# Mutating a nanobody against a dinitrogenase cofactor biosynthesis protein

Our target was a bacterial dinitrogenase iron-molybdenum cofactor biosynthesis domain-containing protein.

Target sequence: MAHVAIPVFRSRIAPVFDSCLRVLLIHIENDHEIKRTELRFDNLSSSERIAALQRAGVTTLICGGISEVLHTMLQSSGVCTITGIAGHVEEVLAAFLANRLDEPQFYMPGRRASRERPLPDPRGSLK

Starting nanobody, numbered sequentially rather than by an antibody scheme: DVQLVESGGGLVQPGGSLRLSCAYSGSISIIFFVDWYRQAPGKERELVAGIDFGGPGYADSTNYADSVKGRFTISRDSAKNTVYLQMNSLKPEDTAVYYCNAFLDRGGDYGEYWGQGTQVTVSS

The two are predicted to dock like this:
């Protein structure tokens, strides 16, 4: 059973996790959503946000922008993070379940194409 | 500061067309999306159409309320800092104040902004 957290702003992925007010919790089993609930993040500090996700058993966070501090805290707590995502929640969730969330239509503005990891590159080896 | 200014509203007969403009200005680093909302007298404000800005080299994504699909088209012209709502086949039930709404970044200061609205009246 996987628990996916999705910060939201109305029907969209929240552009910034650090200041979002609502987070959807999606309970997934066998690649199928079985339940969803909502957390309210009003007036929570950064550490309180992390604690709330931990108490909810979140395994994956799908979000837009996120500060380096919060990103590091989540990774240290064992939460898988998929950052730089934009779009409407239902389309993003469907793409996540279909393993297509790396498609450019889901990139937040200003995100570079991560799949531009060049072909094994004779010109430069790893840079 | 950020400003959103709507224009292009007016009185039109049923079946007619109008194009609304939302001109945005100010110190803006990134626009995430722009939505058009409308509010008819005595009703709650409702989403009409939205455009999610694609990054450089990537297409925008658009969405529409069911009541306007096929009749309304949202688009943008970034050289003019403007989002448009083309409204065709207008009906009396499209009568409302139309508001431009944007979520954007001002050098790390993320926030939501609203215009003051433009009146659209569809009446014989």
């Amino acid at each position: 059973m996987a628990h996916v957290a999705i910060p939201v702003f109305r029907s969209r992925i929240a552009p910034v996790f650090d200041s979002c007010l609502r987070v959807l919790l999606i309970h997934i089993e066998n690649d199928h959503e079985i339940k969803r609930t909502e957390l309210r993040f009003d007036n929570l500090s950064s550490s309180e946000r992390i604690a709330a996700l931990q108490r909810a058993g979140v395994t994956t966070l799908i979000c837009g922008g996120i500060s380096e501090v919060l990103h590091t805290m989540l990774q240290s707590s064992g939460v898988c993070t998929i950052t730089g995502i934009a779009g409407h929640v239902e389309e993003v969730l469907a793409a996540f379940l279909a393993n297509r969330l790396d498609e450019p239509q889901f990139y937040m503005p200003g995100r570079r194409a991560s799949r531009e990891r060049p072909l094994p590159d004779p010109r430069g080896s790893l840079k | 500061d950020v400003q959103l200014v709507e224009s292009g509203g007016g009185l039109v007969q049923p079946g007619g067309s109008l194009r609304l403009s939302c001109a945005y200005s100010g110190s803006i680093s990134i626009i995430f999306f722009v939505d058009w909302y409308r509010q008819a007298p005595g009703k709650e404000r409702e989403l009409v159409a939205g455009i999610d800005f694609g990054g450089p080299g990537y297409a925008d994504s658009t969405n529409y309320a069911d009541s306007v699909k096929g009749r309304f088209t949202i688009s943008r012209d970034s050289a003019k800092n403007t989002v448009y709502l083309q409204m065709n086949s207008l009906k009396p039930e499209d009568t409302a104040v139309y508001y431009c709404n944007a979520f954007l970044d001002r050098g790390g200061d993320y926030g939501e902004y609203w215009g003051q609205g433009t009146q659209v009246t569809v009446s014989s």

Every structure and every effect on binding here came from computational prediction, and none was measured.

## CDR2 and the target's Arg12

We began in the binder's CDR2, with p.Asp52Leu. For this variant, expected binding was far weaker than for the starting design, our initial reference. Asp52 had rested against the target's Arg12, formed a salt bridge with it, and hydrogen-bonded to the target's His88. Leucine is similar in size, but it can make neither polar interaction. The variant could not be placed reliably on the target, so we could only infer that a greasy side chain made a poor partner for the arginine.

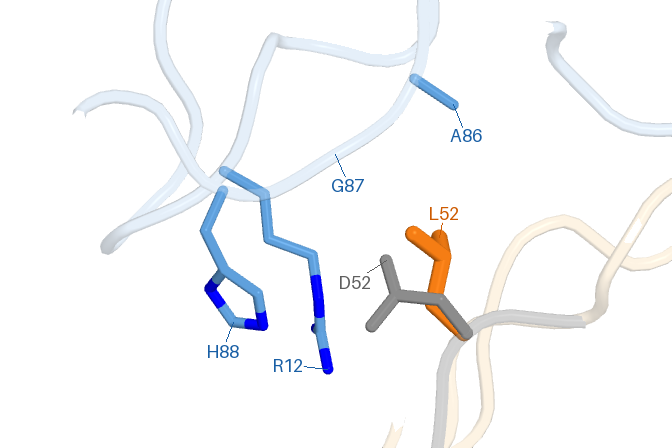
The p.Asp52Leu site, with the old side chain in gray, the new one in orange, and target residues Arg12, Ala86, Gly87 and His88 in blue. These views use one predicted model apiece and draw its polar contacts as dashes; the text counts only contacts that most of the models share.

The second step combined p.Ile30Gly in CDR1 with p.Asp52Glu and p.Pro56Ser in CDR2. What this did to predicted binding, relative to the reference, was reduce it sharply. No trustworthy pose emerged, so we had only the old contacts to go on. Ile30 had leaned on the target's Pro109, and glycine left no side chain to do that. Glutamate lengthened the acid facing the target's Arg12, while Pro56 had made no consistent contact. This step alone could not apportion the blame.

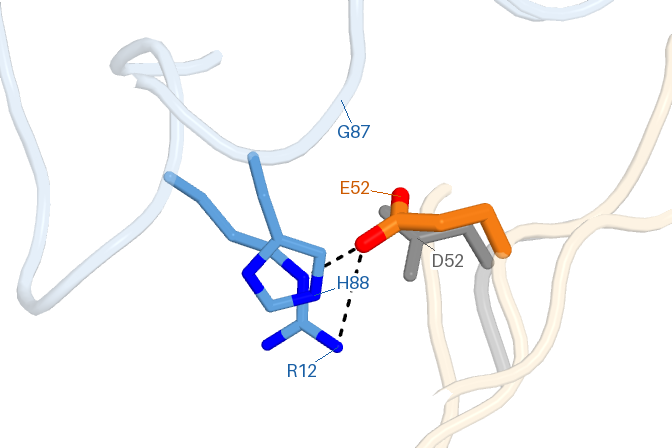
The p.Asp52Glu mutation from this combination, beside target residues Arg12, Gly87 and His88.

Then came p.Asp52Glu by itself. The predicted verdict: a large loss against the reference. So one extra methylene, with the charge unchanged, was enough to leave the binder without a dependable pose. Presumably, in this starting design, the carboxylate had to sit at just the right distance to engage the target's Arg12 and His88.

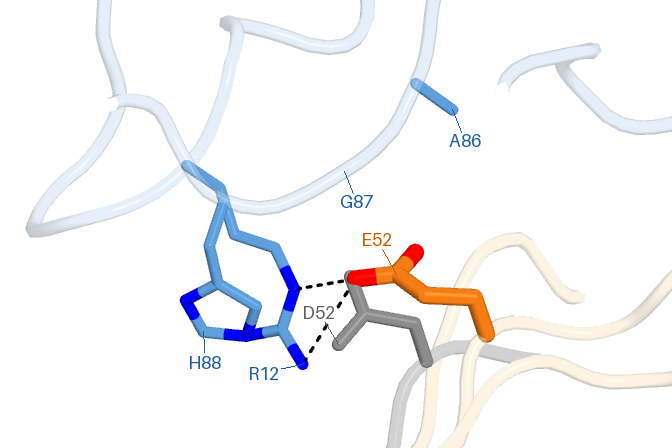
The lone p.Asp52Glu mutation, with target residues Arg12, Ala86, Gly87 and His88.

## CDR1 and CDR3 around the target's Phe9, Arg10 and Pro15

The fourth step took us to CDR3, with p.Asn101Arg. Engineered into the reference, this mutation greatly loosened modelled binding. Asn101 had made a hydrogen bond to the target's Arg10. The variant's pose was uncertain, but the chemistry suggested a reason: a small neutral partner had become a long, positively charged one, next to a target residue of the same charge. Both repulsion and crowding were plausible.

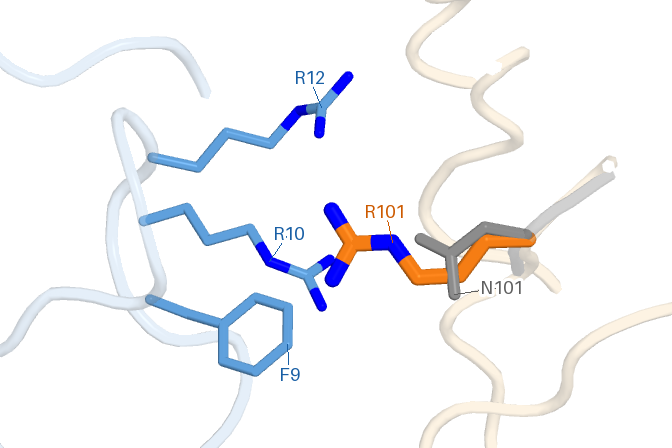
The p.Asn101Arg variant laid onto the earlier design's pose, with target residues Phe9, Arg10 and Arg12.

Step five touched all three loops, with p.Phe32Lys in CDR1, p.Gly55Asp in CDR2 and p.Phe103Ala in CDR3. The resulting complex was predicted to be far looser than the reference, which was still the starting design. Phe32 had covered the target's Pro15, Met108 and Pro109, and Phe103 had lain against its Phe9 and Pro15, whereas Gly55 had only grazed its Pro109. Aromatic rings suit such nonpolar surfaces, so losing two was a reasonable explanation. With three mutations and no credible pose, though, we could not single one out.

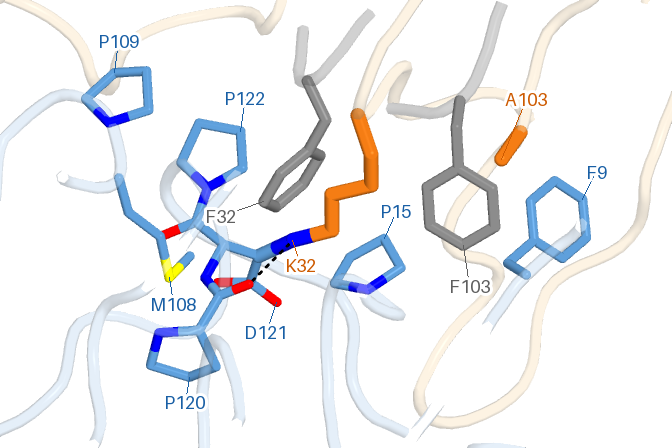
The p.Phe32Lys and p.Phe103Ala mutations, with target residues including Phe9, Pro15, Met108 and Pro109.

## The target's Pro109 loop and the binder's CDRs

Step six was p.Gly55Asp alone. For this variant, expected binding was stronger than the reference's, and it became the new reference. Where glycine had hardly reached the target's Pro109, aspartate settled against it and hydrogen-bonded to the backbone of the target's Gly110. The binder's pose shifted too. A short carboxylate is a good acceptor for backbone amides, which may explain the gain. It also suggested that the previous loss had come from one or both phenylalanine mutations.

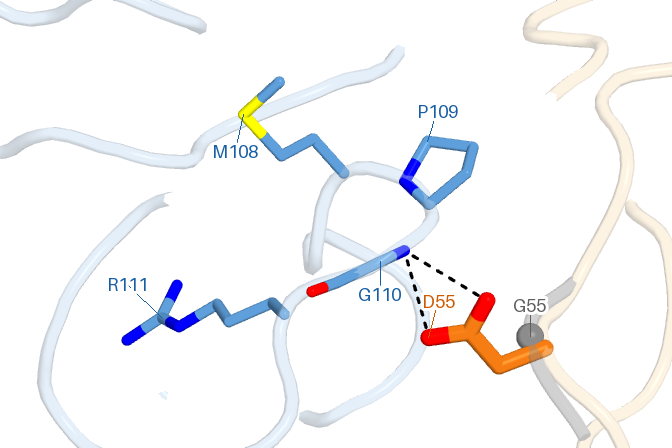
The p.Gly55Asp site, with the old binder laid onto the new pose, and target residues Met108, Pro109, Gly110 and Arg111.

With Asp55 carried forward, the next mutation was p.Ile51Asp, also in CDR2. Its effect on computed binding, relative to the reference, was to reduce it. Ile51 had only brushed the target's Arg12, and aspartate found no lasting contact at all. Elsewhere, the binder's Phe32 lost touch with the target's Met108. Isoleucine at this position often points into an antibody domain's core, so a charge here may have disturbed the support beneath the loops.

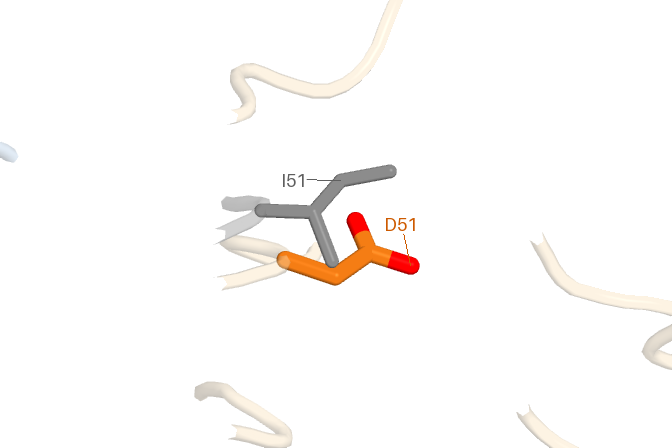
The p.Ile51Asp site, with no target residue close enough to be drawn.

Step eight replaced three aspartates: p.Asp35Gly in CDR1, and p.Asp105Lys and p.Asp109Gly in CDR3. The computed verdict: a heavy loss against the reference. Of the three, only Asp35 had consistently contacted the target, through a salt bridge to Arg12, which made it the natural suspect. But the binder had also become more positive opposite an arginine-rich surface, and two new glycines could have made it floppier. The pose was unresolved, and nothing separated these possibilities.

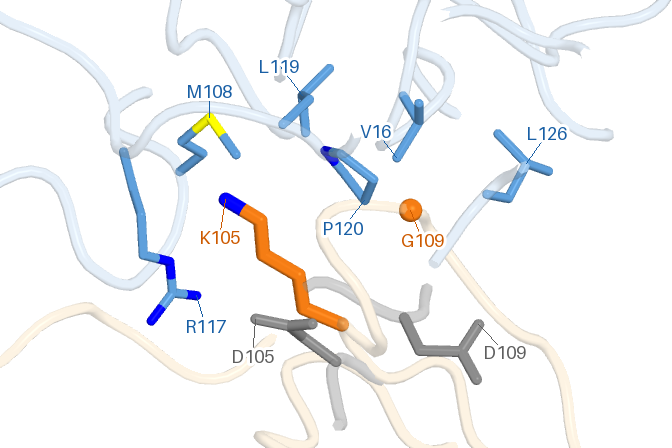
The p.Asp109Gly and p.Asp105Lys mutations laid onto the earlier design's pose, with target residues including Val16, Met108, Arg117 and Pro120.

Next, p.Pro56Ser returned on its own. Built into the reference, this CDR2 mutation tightened predicted binding, and it was carried forward with Asp55. Neither proline nor serine touched the target consistently in this comparison, so direct contacts did not explain the result. The change appeared next door, where the binder's Asp55 now also nestled against the target's Met108 and Gly110. Perhaps releasing proline's constraint on the backbone let its neighbour fit more closely.

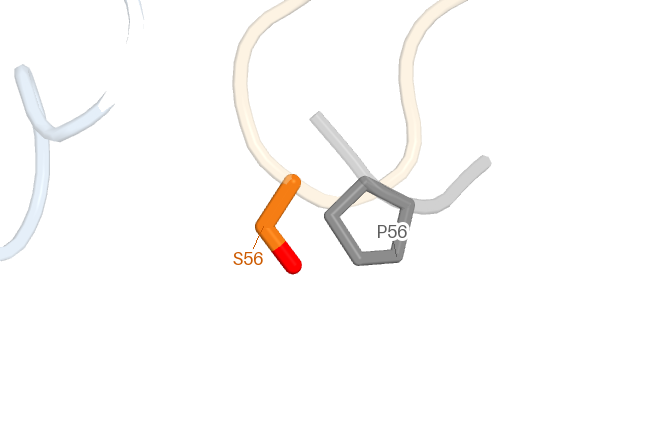
The p.Pro56Ser site, where no target residue lay near enough to be shown.

## Around the target's Arg12 and His88

Step ten combined p.Gly50Glu and p.Asp52Gln in CDR2 with p.Asp105Gly in CDR3. The modelled complex was tighter than the reference, and all three mutations were kept. Gly50 had scarcely met the target's Arg12, whereas Glu50 reached the target's His88 with a hydrogen bond. Asp52, which by now had no bond to that histidine, had been pressed against Arg12 in a salt bridge, and Gln52 made a hydrogen bond to it instead. Position 105 had no regular partner before or after.

Elsewhere, the binder's framework Tyr37 gained a hydrogen bond to the target's Arg10, while its Phe32 drew away from target Met108 and its Asp55 stopped packing against target Gly110. One reading was that the acid had moved from position 52 to 50, giving Arg12 and His88 a partner each, but this step isolated none of the mutations.

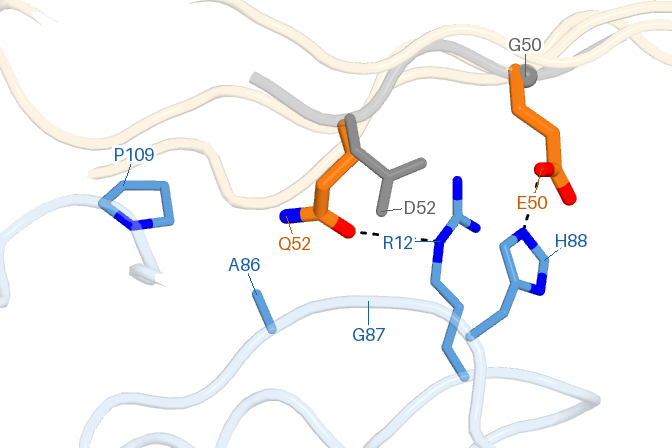
The p.Asp52Gln and p.Gly50Glu mutations, with target residues Arg12, Ala86, Gly87, His88 and Pro109.

On that new reference came p.Phe33Leu, in CDR1. For this variant, expected binding was far weaker. Phe33 had sat against both Phe9 and Arg12 of the target, and with leucine there was no convincing pose. Why wasn't another hydrophobic residue enough? Probably because a flat aromatic ring can pair with another ring and with arginine's guanidinium group in ways that a smaller, branched side chain cannot.

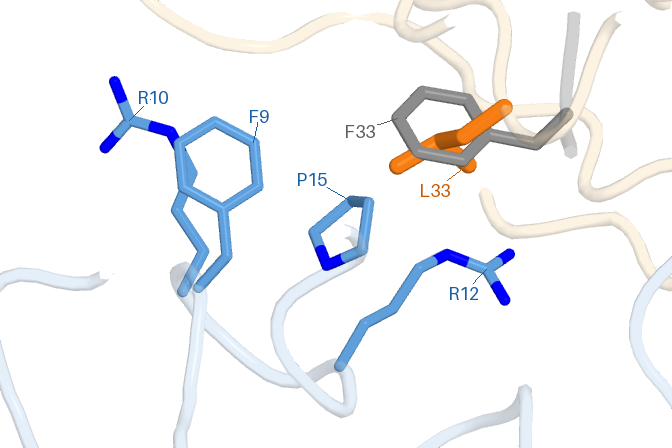
The p.Phe33Leu site, with target residues Phe9, Arg10, Arg12 and Pro15.

Step twelve, p.Gln52Asp, restored the original residue in CDR2. What it did to predicted binding was essentially nothing, so the reference kept Gln52. The hydrogen bond to the target's Arg12 became a salt bridge again, and the binder's Asp55 regained its packing against the target's Gly110. This suggested that the gain in step ten had owed more to Glu50, Gly105 or both than to Gln52. And notice that glutamine is about as long as glutamate, which had fared badly here. Length alone therefore could not describe this position; the two had been tried in different backgrounds, and context probably mattered.

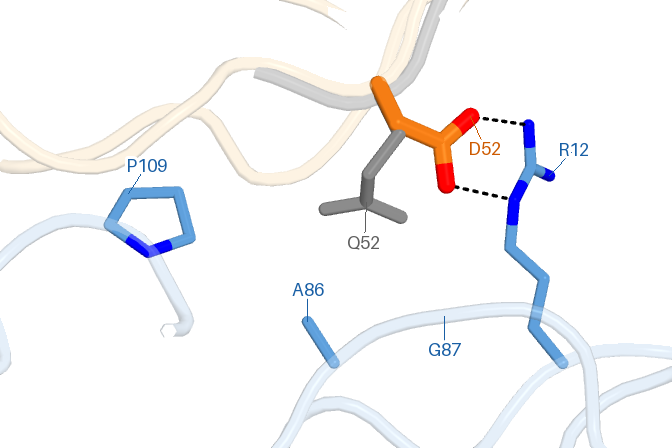
The p.Gln52Asp site, with target residues Arg12, Ala86, Gly87 and Pro109.

## Aromatic side chains facing the target's Phe9 and Val16

The next step was p.Phe33Tyr in CDR1. The modelled verdict: a loss against the reference, though a smaller one than with leucine. Tyrosine stayed against the target's Arg12 but gave up its Phe9. Two hydrogen bonds also disappeared, from the binder's Gln52 to target Arg12 and from its Asn101 to target Arg10. The added hydroxyl may have displaced the ring and unsettled those nearby polar contacts.

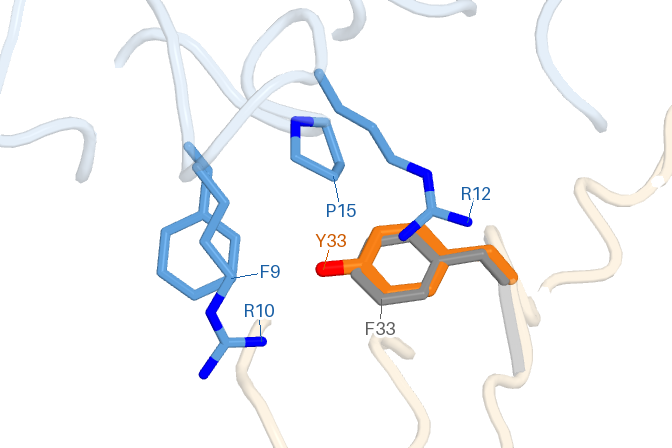
The p.Phe33Tyr site, with target residues Phe9, Arg10, Arg12 and Pro15.

Over in CDR3, we came to p.Tyr110His. Introduced into the reference, this mutation roughly preserved computed binding, and it was not carried forward. Histidine rested on the target's Val16 just as tyrosine had, although the binder's Tyr37 lost its hydrogen bond to the target's Arg10. Apparently either ring could cover the valine, and that particular hydrogen bond was not essential.

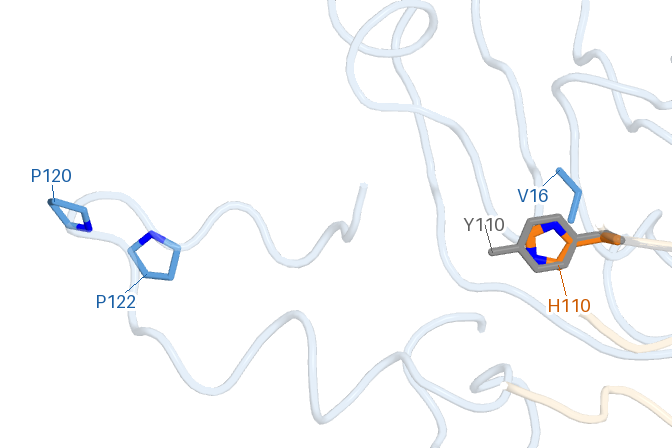
The p.Tyr110His site, with target residues Val16, Pro120 and Pro122.

Step fifteen was p.Phe33Ser, again in CDR1. The complex bearing it was predicted to be far looser than the reference. Serine offered little to replace the ring's contact with the target's Phe9 and Arg12, and no reliable pose was found. Taken together, leucine, tyrosine and serine suggested that this site called for an aromatic ring, preferably without a polar tip.

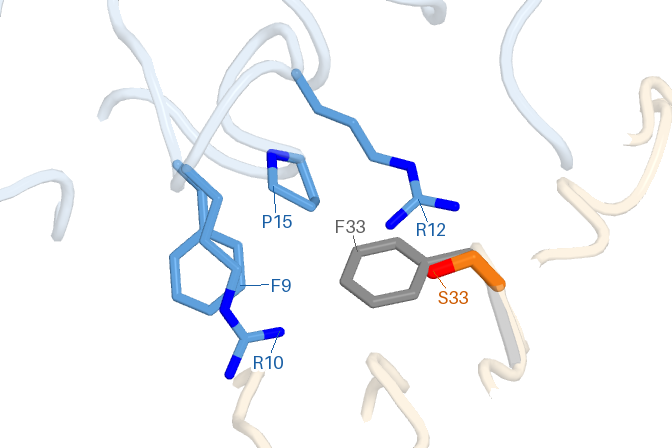
The p.Phe33Ser variant laid onto the earlier design's pose, with target residues Phe9, Arg10, Arg12 and Pro15.

## The whole interface

The best design overall was the one from step ten, carrying p.Gly50Glu, p.Asp52Gln, p.Gly55Asp, p.Pro56Ser and p.Asp105Gly. Its predicted binding was far better than the starting design's, and its interface was modelled with confidence.

Final sequence: DVQLVESGGGLVQPGGSLRLSCAYSGSISIIFFVDWYRQAPGKERELVAEIQFGDSGYADSTNYADSVKGRFTISRDSAKNTVYLQMNSLKPEDTAVYYCNAFLGRGGDYGEYWGQGTQVTVSS

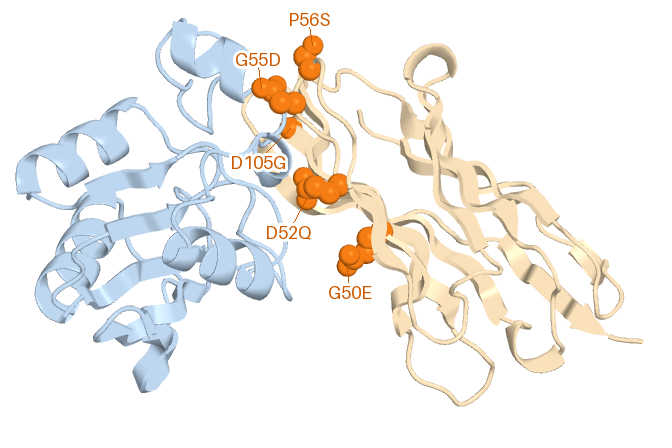
The whole final complex, with the target in pale blue, the binder in pale orange, and the side chains that differ from the start as orange spheres.

In this complex, the binder's Asp55 lay against the target's Tyr107, Met108, Pro109 and Arg111, and hydrogen-bonded to the target backbone at Gly110, Arg111 and Arg112. The binder's Ser56 now made a backbone hydrogen bond to the target's Arg112. Its Tyr58 bonded to that arginine too, while still resting on target Pro104 and Tyr107.

So what did this target want? The predictions favored acidic and neutral polar partners for its arginines: binder Asp35 and Gln52 for Arg12, and Asn101 and Glu112 for Arg10, with Glu50 serving the target's His88. With Glu50 present, aspartate did as well as glutamine at 52. They also favored aspartate at 55, facing the target's backbone, with serine rather than proline beside it.

Among the nonpolar contacts, the clearest preference was for phenylalanine at binder position 33. The best design also retained Phe32 and Phe103 against the target's Pro15, and Ile30 against its Pro109, though none of these was mutated alone. At binder position 110, tyrosine and histidine served about equally.

What the predictions disfavored was arginine at 101, aspartate at 51, leucine or glutamate at 52 in the starting background, and every replacement tried for Phe33. Combinations that removed Asp35, or both Phe32 and Phe103, also fared badly, which argued for keeping that acid and those rings.